The target is a GNAT acetyltransferase domain-containing protein from Clostridium, and the sequence used may be just one domain of it. The site combines β-strands with neighbouring helices and loops.

Target: MLSHKGTEAINADRLLLRRFELSDAYDMFKNWANDSEVTKFLSWKPHSSIEVTKEILEKWGNEYNNNIYNWAIELKEIGEVIGSICIVKLDEKNYSCEIGYCTSRIYWGKGIMSESLKAVIDYLFLK

Starting nanobody: QVQLQESGGGLVQAGGSLRLSCTASGRTDSIAIMGWFRQAPGKEREFVATVFWDYRVTDYADSVKGRFTISRDNAKNTVYLQMNSLKPEDTAVYYCAANEDADRMPSLYYDYWGQGTQVTVSS

Modelled complex:
């Protein structure tokens, strides 16, 4: 039985996981999408300008109606988007998933992804 | 300090199956990610599969999706790679790797590495 409906907001301890909005473009561009040290581990190139980031966010905004799983990770203390976590593949029959994620380099080692992943997994599979 | 020990490599015919194991020892209570990489002669080491502390969260290289399955037994600090429908191009030394910190964006530069186990797939 499905207990989730695409990307719903998830309130975690330090983090708010929510749908991306176009206004997130600056945070995304600054914090990871233009950072070649982050993107060298990914299948896509650093965004060459914030306009590329805005185009991606517009595309994602349209896709939320198709129950995609794609969260902005907002650090509540400062109200800044510092990363993303998404579900690349969901296998409901076997209760498993593949994920994609990025976190701003300045927040590595602070448990951001562990907190985000726990929240997402609870949303997807708990109950 | 974490130490990784692989086992289960060997010679197998194309189309066959093999199961690799990797057991972690030392300070294992904080290992967030375990996985497998491989390196064929004259090639760069490449990603194969990973599994997070939550066994339901996995990732695979496109070249192995549908054929390989990674699983993890946290009680035994062991990760397994079930390799089915093996092809000659899967021939490589397979390395176990582990990271304590999931925040470091997925990286080919893991904190801990095993010594490797040879897998040879004959035609």
């Amino acid at each position: 039985m499905l207990s989730h409906k695409g990307t719903e907001a998830i309130n975690a301890d330090r983090l708010l996981l929510r749908r991306f909005e176009l206004s997130d473009a600056y945070d995304m561009f600054k914090n990871w999408a233009n950072d070649s040290e982050v993107t060298k581990f990914l299948s896509w190139k650093p965004h060459s300008s914030i306009e590329v980031t805005k185009e991606i966010l517009e595309k994602w905004g349209n896709e939320y109606n198709n129950n995609i799983y794609n969260w902005a990770i907002e650090l509540k203390e400062i109200g800044e988007v510092i990363g993303s976590i998404c579900i690349v593949k969901l296998d409901e029959k076997n209760y498993s998933c593949e994920i994609g994620y990025c976190t701003s380099r300045i927040y590595w080692g602070k448990g951001i992804m562990s907190e985000s992943l726990k929240a997402v997994i609870d949303y997807l599979f708990l109950k | 300090q974490v130490q990784l020990q692989e086992s289960g490599g060997g010679l197998v015919q194309a189309g066959g199956s093999l199961r690799l194991s990797c057991t972690a020892s030392g300070r294992t209570d904080s290992i967030a990610i375990m996985g497998w990489f491989r390196q064929a002669p004259g090639k760069e080491r490449e990603f194969v599969a990973t599994v997070f502390w939550d066994y339901r969260v996995t990732d695979y290289a496109d070249s192995v999706k549908g054929r390989f399955t990674i699983s993890r037994d946290n009680a035994k600090n062991t990760v397994y790679l079930q390799m089915n429908s093996l092809k000659p191009e899967d021939t490589a030394v397979y390395y176990c790797a582990a990271n304590e910190d999931a925040d470091r964006m997925p990286s080919l530069y893991y904190d801990y590495w095993g010594q490797g186990t040879q897998v040879t797939v004959s035609s």

Numbering is sequential along each chain, with no antibody scheme. All structures and outcomes here are computed, reflecting a model's rating of the interface rather than any measurement. Every change is in the binder, and each mutant is built on and compared with the incumbent, the best design so far.

## Mutant 1

What does D54M + D103N do to the starting design? It is predicted to bind worse. Binder D54 only grazes target I121, whereas D103, in CDR3, hydrogen-bonds to the backbone of target W108 through M113. Losing a charge suited to backbone NH groups may matter, but the mutant cannot be placed reliably and the changes cannot be separated.

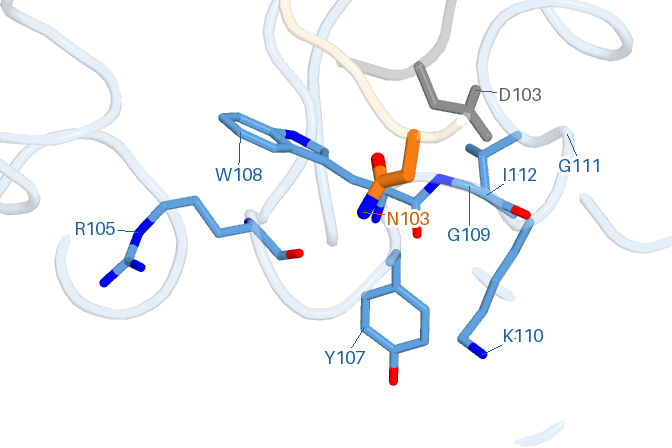
D103N laid onto the earlier pose near target W108 to I112, with the old side chain gray, the new one orange and target residues blue. The close-ups each come from a single predicted structure, whose polar contacts are dashed; some don't hold up in repeat predictions, and the text doesn't count them.

## Mutant 2

How does R56N + D59L + Y109E fare? It is far superior by the score and becomes the incumbent. In CDR2, N56 keeps the backbone hydrogen bond to target C97 while trading packing on target Y95 and F125 for S96. Binder D59 sat near the like charge of target E98; L59 instead packs on target I99, plausibly replacing repulsion with hydrophobic contact. Binder position 109 makes no lasting contact either way. The pose also shifts, bringing binder Y55 against target L117 and I121, so the credit stays with the set.

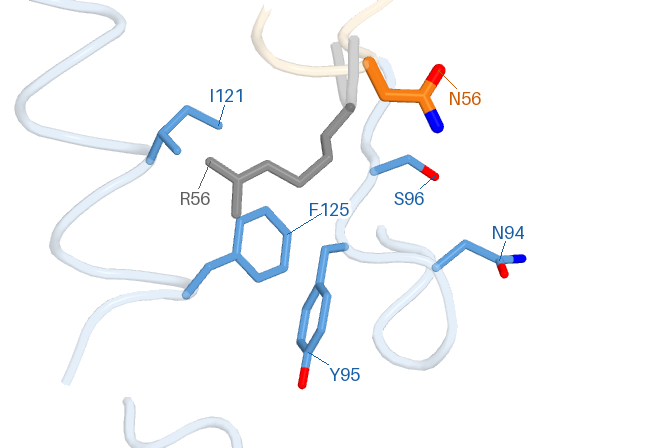
R56N beside target Y95, S96 and F125.

## Mutant 3

What follows from L59P + S107Q + L108F? The predicted effect is strongly negative. Binder L59, S107 and L108 rest on target I99, W108 and F41 respectively, and the mutant has no dependable pose. Proline lacks a backbone NH and could distort the CDR2 strand, though it is not tested alone.

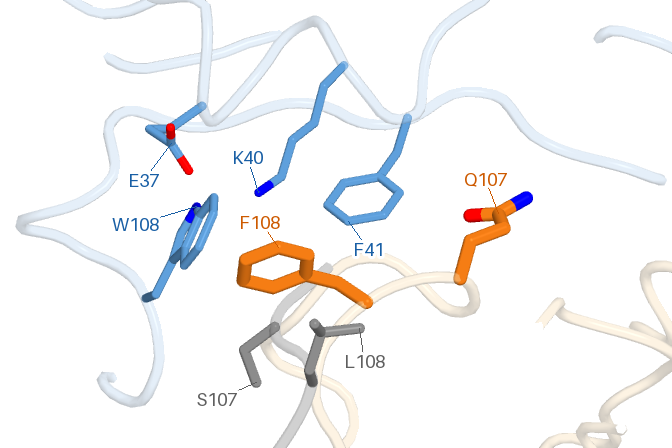
L108F and S107Q near target F41 and W108.

## Mutant 4

What happens with Y55F? The modelled interaction gets weaker. Binder Y55 lies against target L117 and I121, while F55 only brushes I121. The hydroxyl may help seat the ring on this helix, although no hydrogen bond is seen.

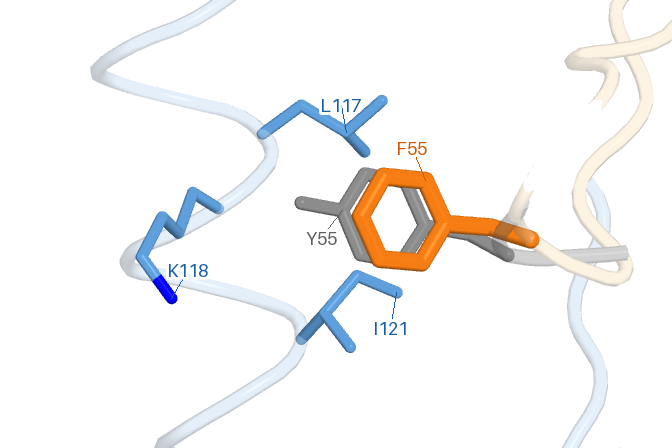
Y55F beside target L117, K118 and I121.

## Mutant 5

How does L59D + N99D + A102V compare? It is predicted to bind much worse. Binder D59 all but loses target I99, and probably returns an unwelcome charge to the vicinity of target E98. Binder position 99 has no steady contact before or after, while V102 packs on target S114, which alanine only skims.

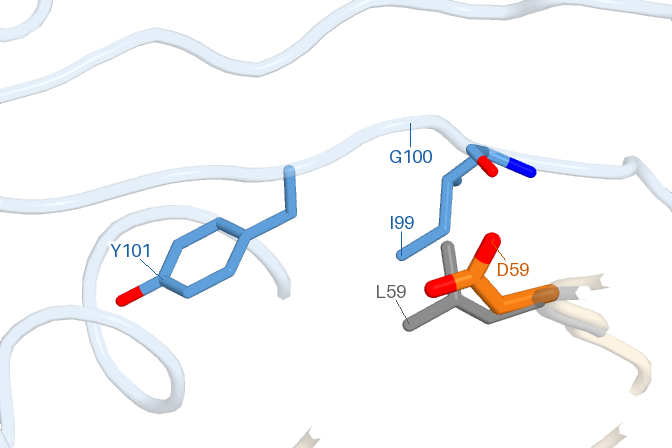
L59D near target I99, G100 and Y101.

## Mutant 6

What is the result of I33L + A102V? The pair is predicted to be beneficial and is carried forward. Binder V102 again settles on target S114, its extra methyl groups perhaps filling a gap. Position 33, in CDR1, has no stable target contact with either residue, but an indirect contribution remains possible. Binder M105 gains target F41 as P106 and L108 lose it.

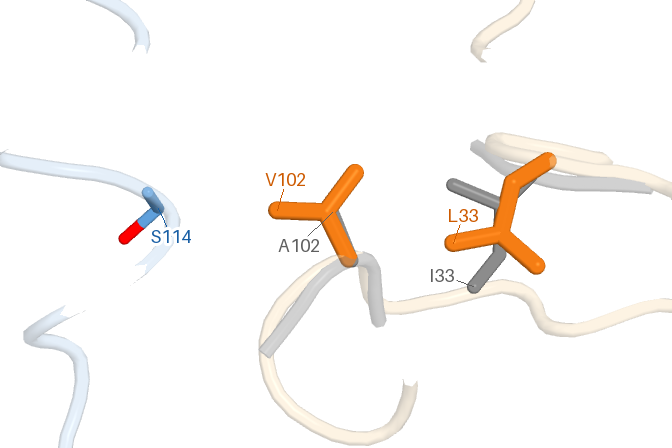
A102V and I33L, with target S114.

## Mutant 7

What does Y110W do in CDR3? The modelled interaction gets stronger, giving a new incumbent. Neither ring steadily touches the target, so direct contact cannot explain this. Binder F52 gains packing on target I99 and V102 on target M113, while V57 loses target C97. The larger ring may adjust how the loops sit.

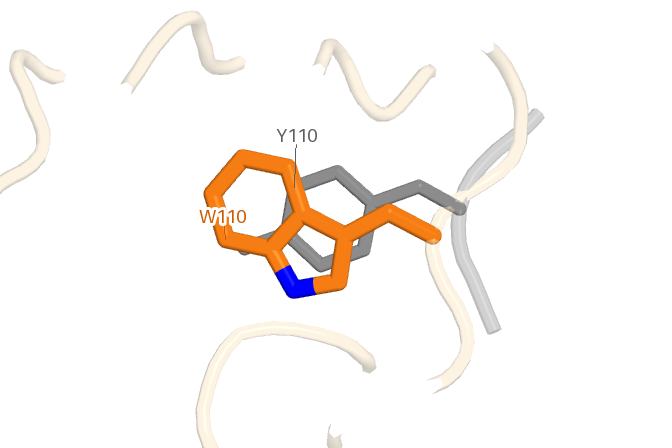
Y110W, with no target residue close enough to draw.

## Mutant 8

What about L59D + V102A? The mutant is far inferior by the score. Binder D59 scarcely reaches target I99, and A102 retreats from target M113 and S114. Framework contacts with target K40, F41 and L42 also disappear. Both mutants that restore D59 do badly, whichever residue occupies 102, which casts suspicion on the aspartate without isolating it.

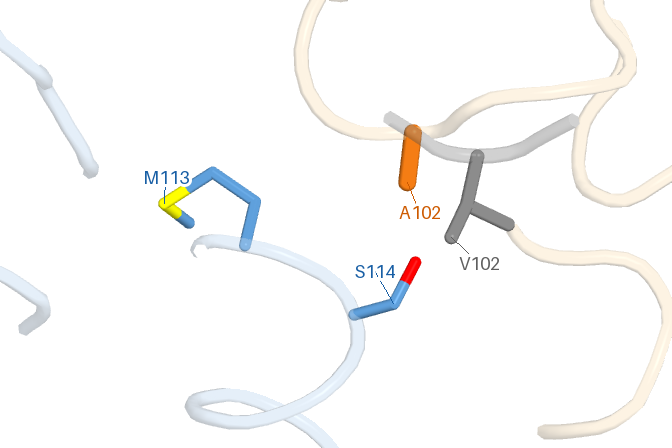
V102A beside target M113 and S114.

## Mutant 9

Where does L108I leave the design? It is predicted to be neutral, and the incumbent stays. Binder L108 has no persistent contact here, and isoleucine only grazes target F41. Branching seems to matter little at this edge of the interface.

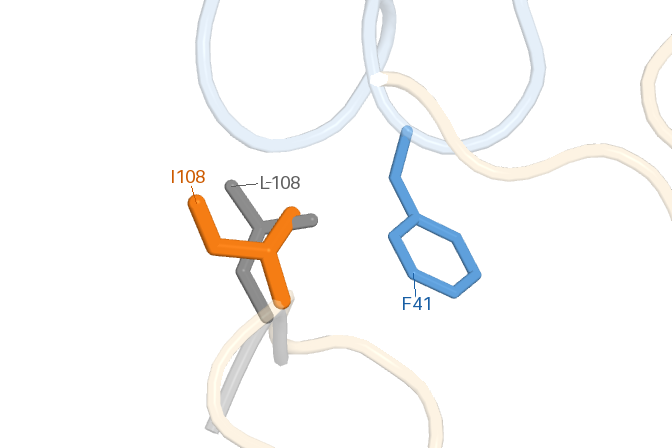
L108I near target F41.

## Mutant 10

How does T58N + D103N + S107W perform? It is predicted to be strongly deleterious. Binder N58 keeps the backbone bonds to target C97 and I99. N103 retains hydrogen bonds to target M113 and S114, but loses packing on S114 and the backbone bond to target G109. Binder W107 extends its packing from target W108 to F41 and Y101, yet the framework loses target K40, F41 and L42. The bulky ring may displace it, though no single cause is established.

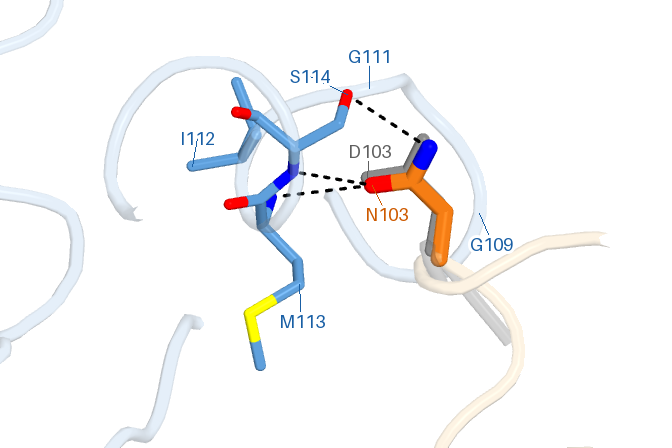
D103N among target G109, G111, I112, M113 and S114.

## Mutant 11

What comes of N56H + P106F + S107M? It is predicted to bind better and takes over as the incumbent. Binder H56 preserves the contacts with target S96 and C97, and M107, like serine, rests on target W108. Where binder P106 packed only on that tryptophan, F106 also reaches target F41, L42, Y101, C102 and M113. An aromatic ring filling this largely hydrophobic pocket is the likeliest explanation, although the changes arrive together.

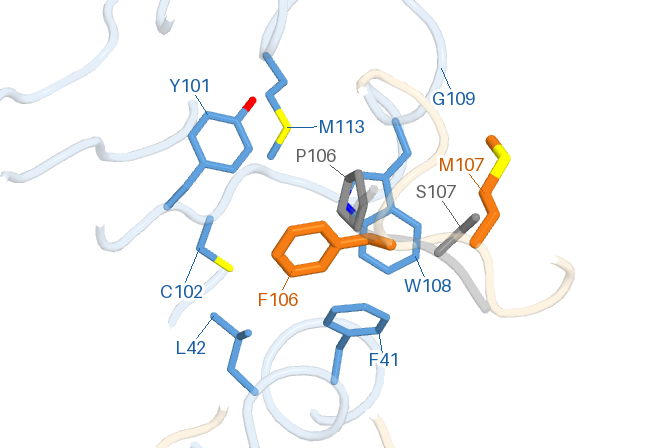
P106F and S107M near target F41, L42, Y101, C102, W108 and M113.

## Mutant 12

How does Y55G + T58L + L59I turn out? The modelled interaction gets much weaker. Binder G55 has no side chain to cover target L117 and I121. L58 keeps its backbone bonds and adds packing on target E98, and I59 still meets target I99. Elsewhere, binder F37, F52 and H56 each lose packing. Removing the tyrosine is a plausible cause, since even Y55F is unfavorable.

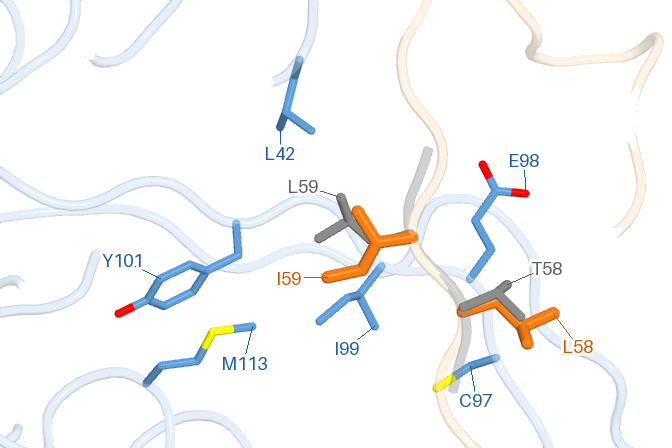
T58L and L59I beside target C97, E98 and I99.

## Mutant 13

What is the effect of D103E? The predicted effect is negative. Binder E103 keeps the charge and the hydrogen bonds, even adding one to target G111. However, its packing moves from target S114 to M113, while binder V102 loses target S114 and F106 loses target C102. The extra methylene probably nudges CDR3 out of its close fit.

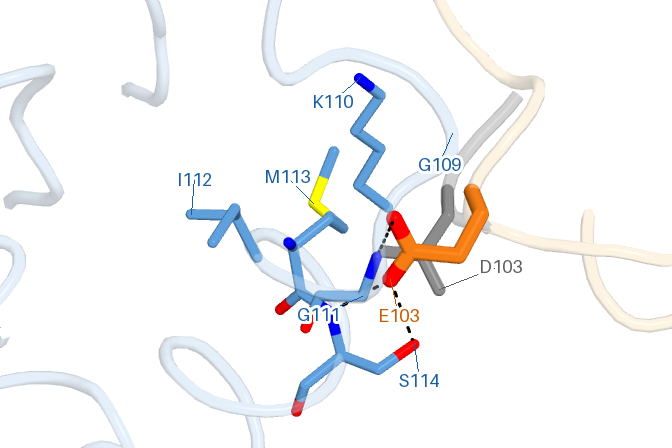
D103E against target G109 to S114.

## Mutant 14

How does F52V + V57L + D103W rank? It is greatly inferior by the score. In the incumbent, binder F52 and V57 together cover target I99, M113, L117 and I121, while D103 bonds to the start of the target helix. The mutant yields no trustworthy pose. Reshaping that hydrophobic pair and putting a large ring in a tight polar site could each contribute.

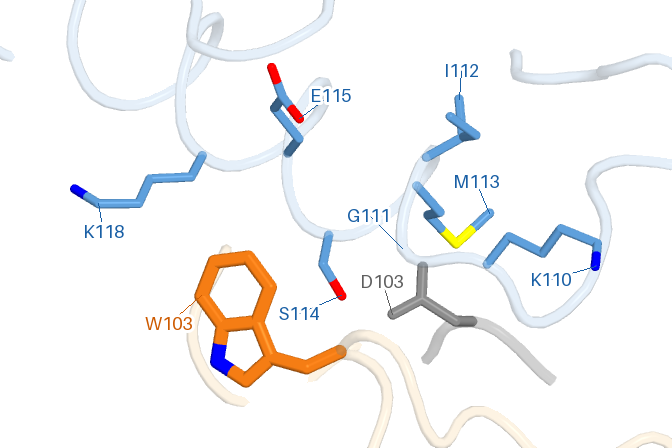
D103W laid onto the earlier pose near target K110 to E115.

## Mutant 15

What does F106Y bring? Predicted binding is about the same, so phenylalanine stays. Binder Y106 occupies the same pocket, gaining a hydrogen bond to the backbone of target Y101 but losing target M113. The new bond may just offset the lost packing and the cost of burying a hydroxyl.

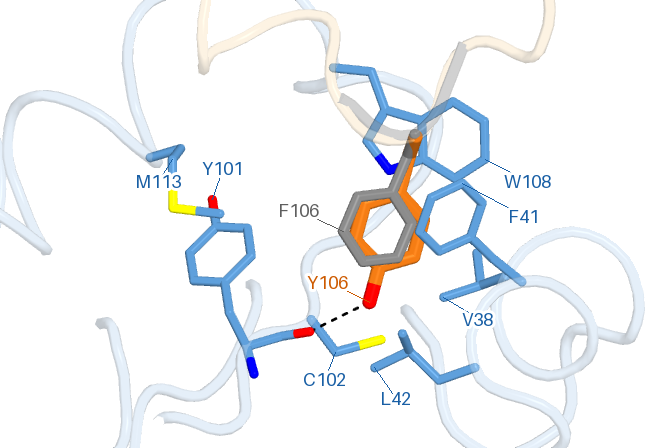
F106Y among target F41, L42, Y101, C102, W108 and M113.

## Mutant 16

What happens with L108F? The score is essentially unchanged, and the change is not kept. Binder L108 packs on target F41 in this incumbent, whereas F108 finds no steady partner. That contact appears dispensable.

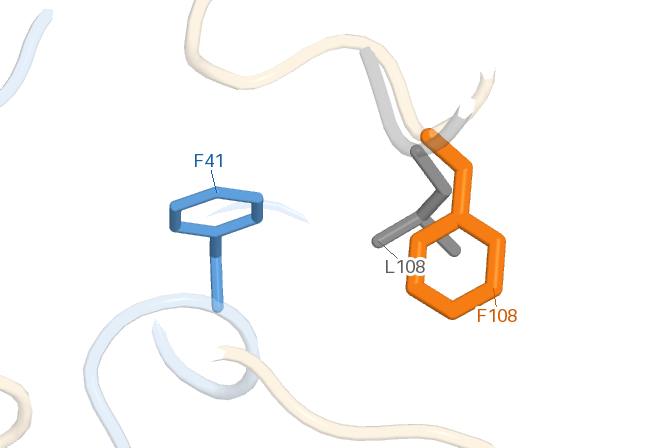
L108F near target F41.

## What the target wants

The best design is mutant 11, predicted to bind far better than the start and modelled with a confident interface. It carries I33L + R56H + D59L + A102V + P106F + S107M + Y109E + Y110W.

Final nanobody: QVQLQESGGGLVQAGGSLRLSCTASGRTDSIALMGWFRQAPGKEREFVATVFWDYHVTLYADSVKGRFTISRDNAKNTVYLQMNSLKPEDTAVYYCAANEDVDRMFMLEWDYWGQGTQVTVSS

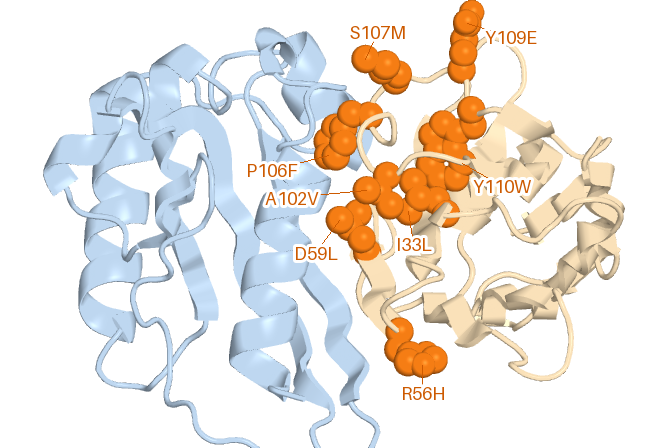
The final complex, with the target pale blue, the binder pale orange and side chains that differ from the start as orange spheres.

The predictions favor a CDR2 that pairs its backbone with target C97 and I99 through binder positions 56 and 58. Around that pairing, binder F52, V57 and L59 supply hydrophobic cover for target I99, and tyrosine at 55 lies on target L117 and I121.

In CDR3, they favor a short aspartate at 103 against target G109 to S114, valine beside it at 102, and phenylalanine or tyrosine at 106 in the pocket between target F41, Y101 and W108. Tryptophan at binder 110 helps, apparently indirectly, while 108 tolerates several hydrophobic residues. Framework F37 and F47 complete the packing on target F41 and L42.

The clearest things to avoid are Y55F and D103E, each predicted to weaken binding alone. On evidence from combined changes, the predictions also disfavor aspartate or proline at binder 59, glycine at 55, asparagine or tryptophan at 103, and changes that cost the framework its contacts.